Minibinder design against a JAB domain-containing protein

The target is a JAB domain-containing protein from a Planctomycetaceae bacterium.

Target sequence: MNVILDLRPGFKRRIWAHLLQNDLEQMAFAFAGVDGADPMVFTPKEVYFAPPDDFALQTSHGLELGDEARARIIKHAWDTETALVEFHSHPTDRQPAMFSGSDLAGFAEFVPHCRWRLRGRPYLALVVNPVGVDALVWTAHPRSPIALNAIRLVSGRRIVPSHRTIAAIRAEGPEHGPGAL

Starting binder sequence: LFFFKNYGGNLKVKSTDPKLAKKEFKFYMRNLKFFYRLAEEKGGSEEDYKLLDQMEEEIKKSYEEAIK

All structures and outcomes below are computational predictions, and none has been checked by experiment.

1. L20H + E24I is predicted to be strongly deleterious, and the model can no longer place the binder reliably. Both positions are in the binder's second helix, where L20 grazes target L57 and E24 lies at the edge of target L57 and T59. The mutant puts a polar ring in place of a leucine and a β-branched side chain, less suited to a helix, in place of a glutamate. Either could be responsible, and such light contacts do little to explain so large a loss. The starting design remains the template, the best design so far and the basis of the next mutant.

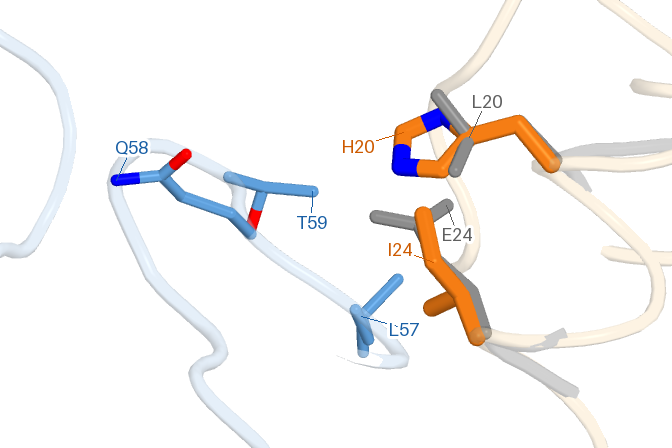
L20H + E24I laid onto the earlier design's pose near target L57, Q58 and T59, with old side chains in gray, new ones in orange and target residues in blue. Only one of the repeated predictions is pictured each time, with dashes for its possible hydrogen bonds; the description keeps to bonds found in a majority of the models.

2. With Y7F + F34Y, the modelled interface improves. In the binder's first helix, Y7 lies along target F99, S100 and G101 and hydrogen-bonds to the F99 backbone. Lacking the hydroxyl, F7 sits instead among target M98, G101, L104, T165 and A168, a largely nonpolar patch that suits a plain aromatic ring. Its binder neighbours adjust: F3 gives up M98 and A168, F2 gives up A168, and N6 now meets A168. In the second helix, Y34 keeps the contacts of F34 with target A105 and A108 but loses L104. The reseated ring at position 7 is a plausible source of the gain, although neither replacement is tested alone. Both enter the template.

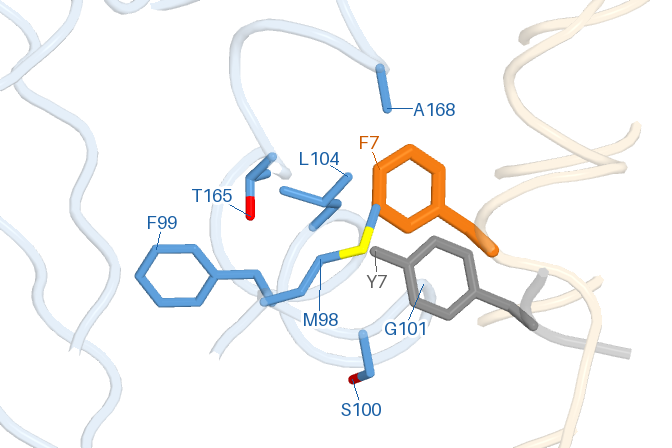
Y7F with target M98, F99, S100, G101, L104, T165 and A168.

3. Y28K is predicted to destabilize the complex severely, leaving no dependable binding mode. Y28, in the second helix, makes only glancing contact with target H61, G62 and S102. Its ring may fill space at the interface edge or support the binder's own fold in a way that a flexible, charged lysine cannot, but the contacts alone do not account for the effect. Y28 stays.

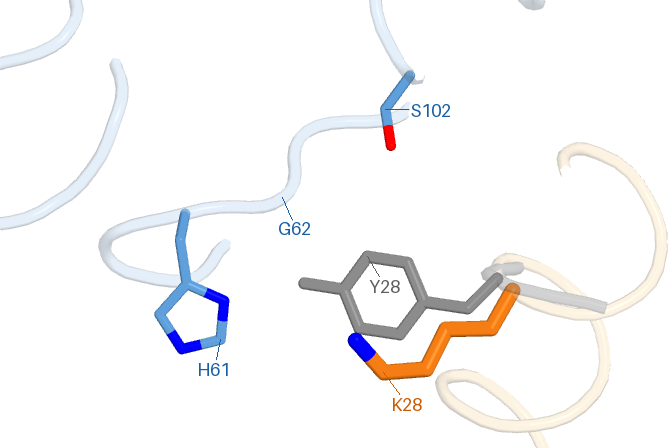
Y28K with target H61, G62 and S102.

4. Under K14L + K23H, the modelled interface deteriorates sharply and the binder's position becomes uncertain. K14, in a binder loop, rests against target H61, while K23, in the second helix, just reaches target A56 and L57. The mutant removes two long, positively charged side chains at once. Loss of reach toward H61 or the change in surface charge could matter, but the two effects cannot be separated. Neither replacement is kept.

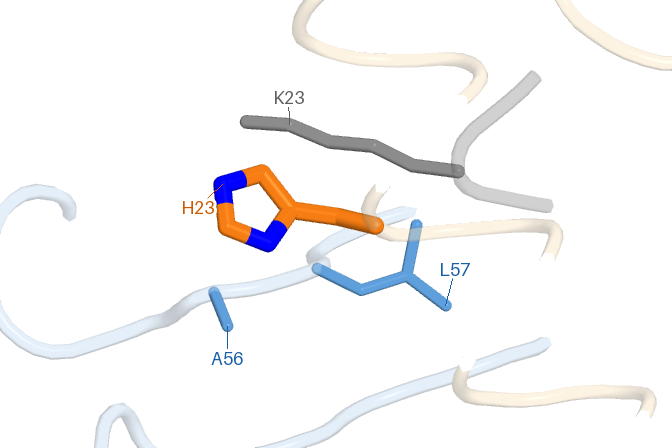
K23H with target A56 and L57.

5. F35V is predicted to be highly deleterious, and no convincing arrangement of the complex emerges. F35 extends from the second helix to cover target G101. Because glycine has no side chain, it leaves a stretch of helix backbone exposed for a flat ring to lie against. Valine is probably too short to cover that surface, and its branching is also less favorable in a helix. The template retains F35.

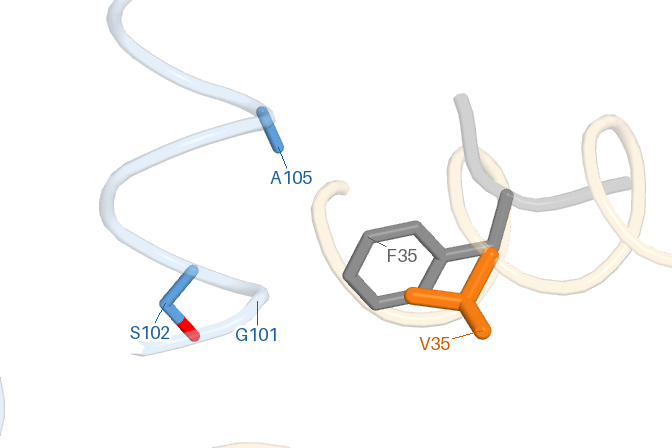
F35V with target G101, S102 and A105.

6. The modelled interface deteriorates with F3Y + N10L. In the template, F3 of the first helix contacts target L104 and E172 and forms a backbone hydrogen bond with E172. Y3 preserves the E172 interactions but exchanges L104 for I169, which suggests that the hydroxyl displaces the ring from its nonpolar seat. Position 10, in a binder loop, has no persistent target contact as either asparagine or leucine, though it could still affect the loop's shape. The loss cannot be assigned to one replacement, and both are dropped.

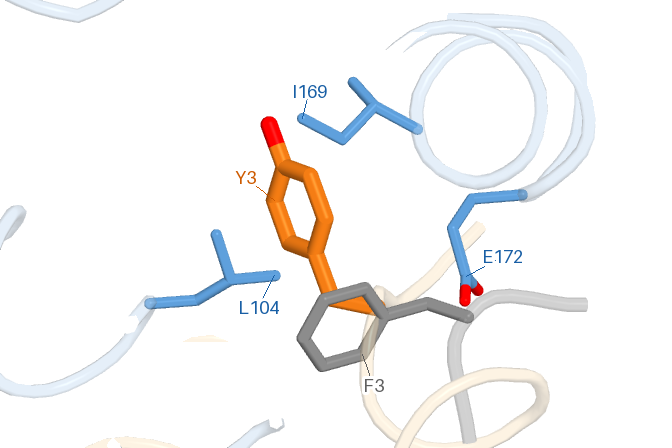
F3Y with target L104, I169 and E172.

7. E24M is predicted to destabilize the complex. In the current template, binder E24 lies against target L57 and T59, whereas M24 only brushes L57. Binder K14 also loses target H61, while binder L1 gains contact with target E172. Glutamate may suit this partly polar edge because it offers both a short nonpolar stem and a water-compatible tip. That reading is consistent with mutant 1, where isoleucine occupies the position alongside another change. E24 is retained.

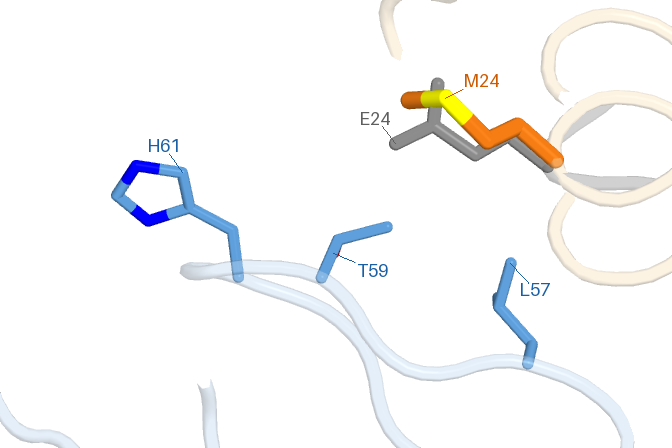
E24M with target L57, T59 and H61.

8. K42L is predicted to be beneficial. K42, in the second helix, contacts target E175, and L42 instead makes light contact with H176 and A180 in the target's C-terminal tail. Leucine favors a helix and offers a nonpolar surface to that tail, which may outweigh the loss of a positive charge near a glutamate. The new contacts are too faint to explain the gain with any certainty. L42 is carried forward.

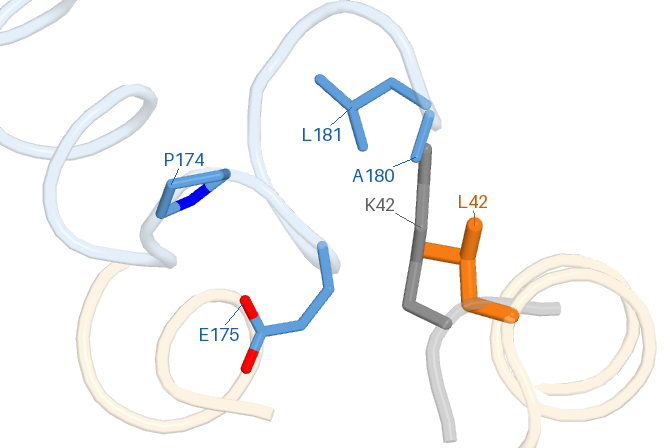
K42L with target P174, E175, A180 and L181.

9. K14R is predicted to stabilize the complex. This binder loop position contacts target H61 both before and after, so the gain does not come from a new partner. Arginine keeps the positive charge, and its flat guanidinium group may lie against a histidine ring better than the tip of a lysine does. A preference for a long, basic side chain would also fit mutant 4, although that mutant does not isolate position 14. R14 joins the template.

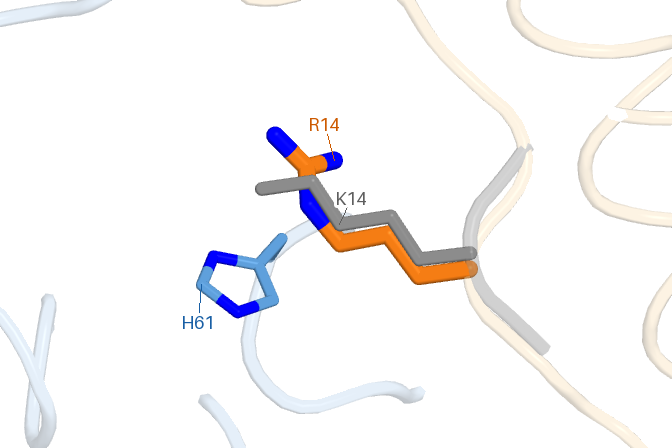
K14R with target H61.

10. F35Y is predicted to be deleterious. Like F35, binder Y35 covers target G101, and it adds a hydrogen bond to the G101 backbone and a contact with A105. Elsewhere, binder N6 gains a hydrogen bond to target E172 and binder F2 loses target A171. The added contacts do not explain the decline, but the cost of stripping water from the hydroxyl may exceed what its hydrogen bond returns. Together with F35V, this points to a need for a ring that is both large and nonpolar. F35 stays.

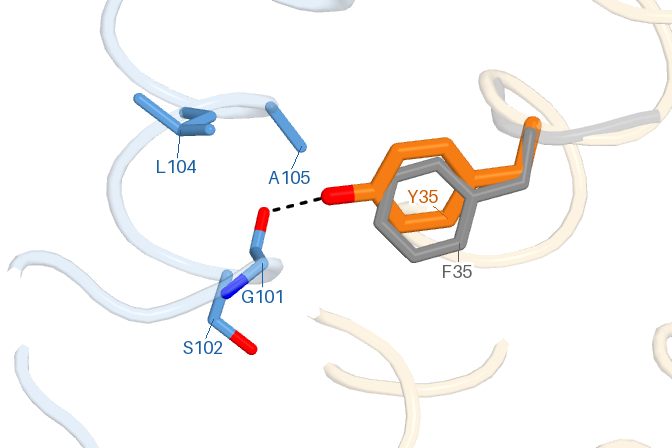
F35Y with target G101, S102, L104 and A105.

11. With L42P, the modelled interface deteriorates. Binder L42 now skims target G177 and P178, while P42 skims H176, so both sit loosely against the tail. Proline lacks a backbone NH and tends to distort a helix, which seems a likelier cause than the exchange of marginal contacts. Binder F7 also loses target I169, hinting that the disturbance reaches the main nonpolar patch. The template keeps L42.

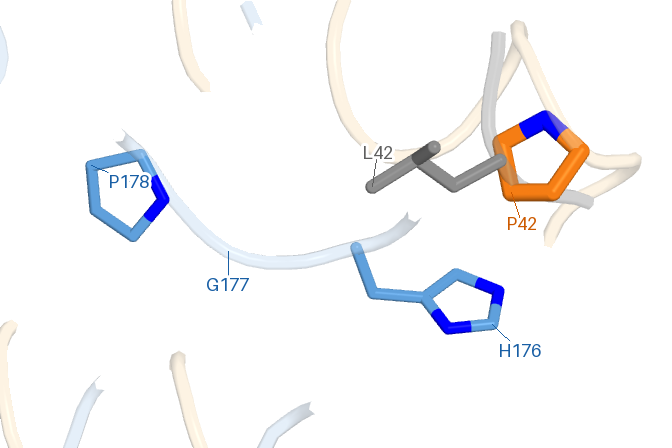
L42P with target H176, G177 and P178.

12. The modelled interface improves with F2N. At the start of the first helix, F2 leans against target A171 and E172 and has a backbone hydrogen bond with E172. N2 preserves both interactions with E172 and forms a hydrogen bond to the A171 backbone. Here a target helix gives way to a loop, and the exposed backbone probably suits a small amide better than a bulky hydrophobic ring. N2 becomes part of the template.

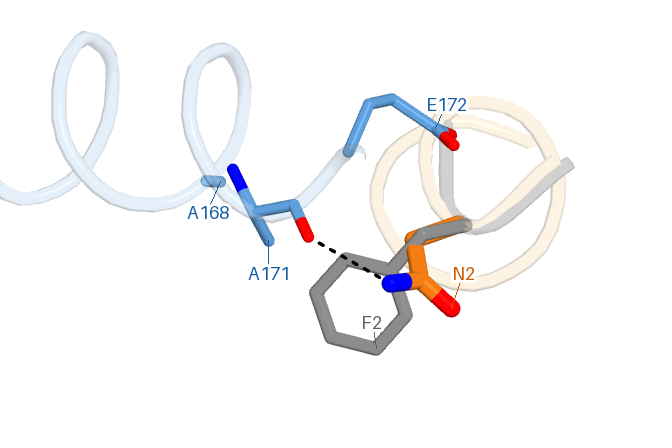
F2N with target A168, A171 and E172.

13. N31Y is predicted to destabilize the complex markedly. N31, in the second helix, hydrogen-bonds to target S102 and fits against S102 and A105. Y31 loses S102 altogether and lies over A105 and G106. Binder F7 gains a backbone-to-backbone hydrogen bond with target G101 and binder F27 reaches target G62, but these do not compensate. The likely reading is that this central spot needs a compact polar partner for the serine, and that a large ring forces the binder to shift. N31 is kept.

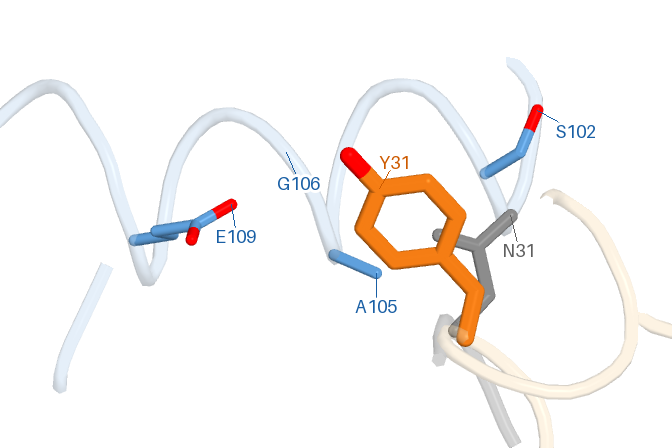
N31Y with target S102, A105, G106 and E109.

14. F35Y, this time on the template containing N2, is again predicted to be deleterious. Binder Y35 retains the phenylalanine's contact with target G101 and once more hydrogen-bonds to its backbone, now without reaching A105. The same outcome on two templates strengthens the inference that a hydroxyl is unwelcome here, even when it finds a partner. The template is unchanged.

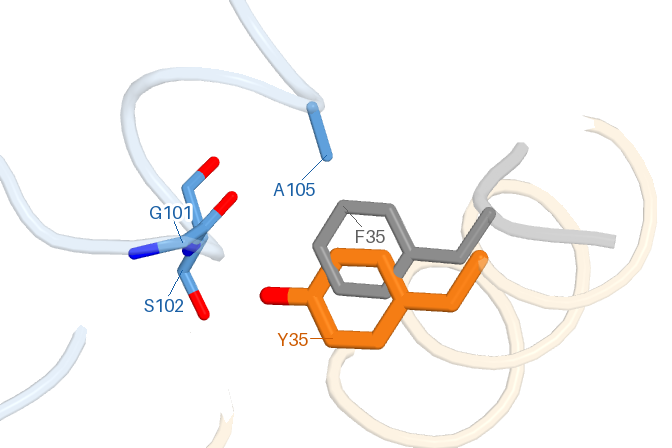
F35Y with target G101, S102 and A105.

15. F3L causes the modelled interface to deteriorate. Binder L3 keeps the backbone hydrogen bond with target E172, but its side chain leaves L104 and meets L181 at the end of the tail. Binder E24 also picks up target L57. Both leucine here and tyrosine in mutant 6 lose L104, suggesting that phenylalanine has the reach and nonpolar tip needed to hold that contact. F3 remains.

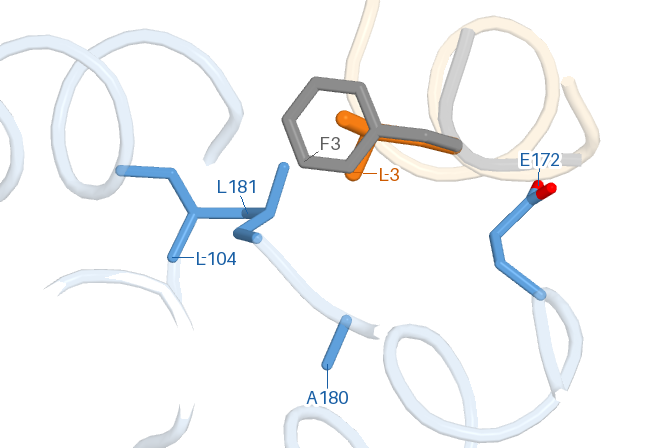
F3L with target L104, E172, A180 and L181.

The best design overall is mutant 12, which carries F2N + Y7F + K14R + F34Y + K42L. Its interface is modelled with confidence and is predicted to be much better than that of the starting design.

Final binder sequence: LNFFKNFGGNLKVRSTDPKLAKKEFKFYMRNLKYFYRLAEELGGSEEDYKLLDQMEEEIKKSYEEAIK

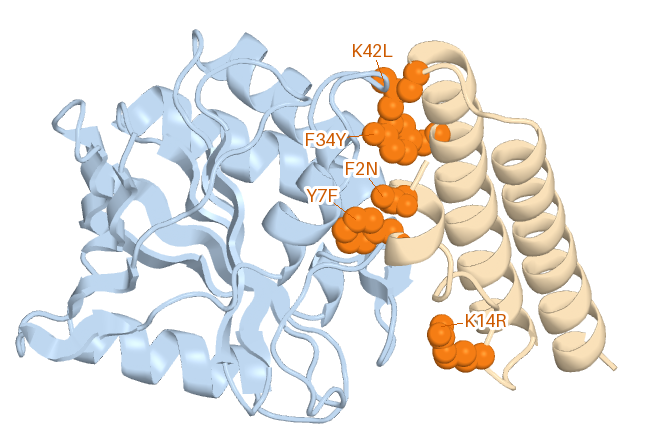
The whole final complex, with the target in pale blue, the binder in pale orange and the side chains that differ from the start as orange spheres.

For this target, the predictions favor nonpolar rings over the central surface. Binder F7 occupies the patch formed by target M98, G101, L104, T165, A168 and I169, while F3 holds L104 and F35 covers G101. Binder Y34 lies over target A105 and A108 and, in the final model, hydrogen-bonds to the L181 backbone. The evidence for phenylalanine is most direct at positions 3 and 35, since F7 and Y34 arrive together.

Around those rings, the models favor small amides: binder N31 for target S102, and N2 for the backbone of A171. At the edges, they prefer arginine at binder position 14 against target H61, glutamate at 24 beside T59, tyrosine at 28, and leucine at 42 near the tail. Binder F27 against target L57, E64 and S102, the N6 hydrogen bond to the A168 backbone, and the salt bridges from R30 to target E64 and E41 to target R143 complete the interface, though these binder positions are never varied.

The predictions argue against smaller aliphatic side chains at binder positions 3 and 35, a hydroxyl on the ring at 35, a bulky ring at 31, methionine at 24, lysine at 28 and proline at 42. They also advise against assuming that a lightly contacting residue is free to change, or that an extra hydrogen bond is necessarily a gain.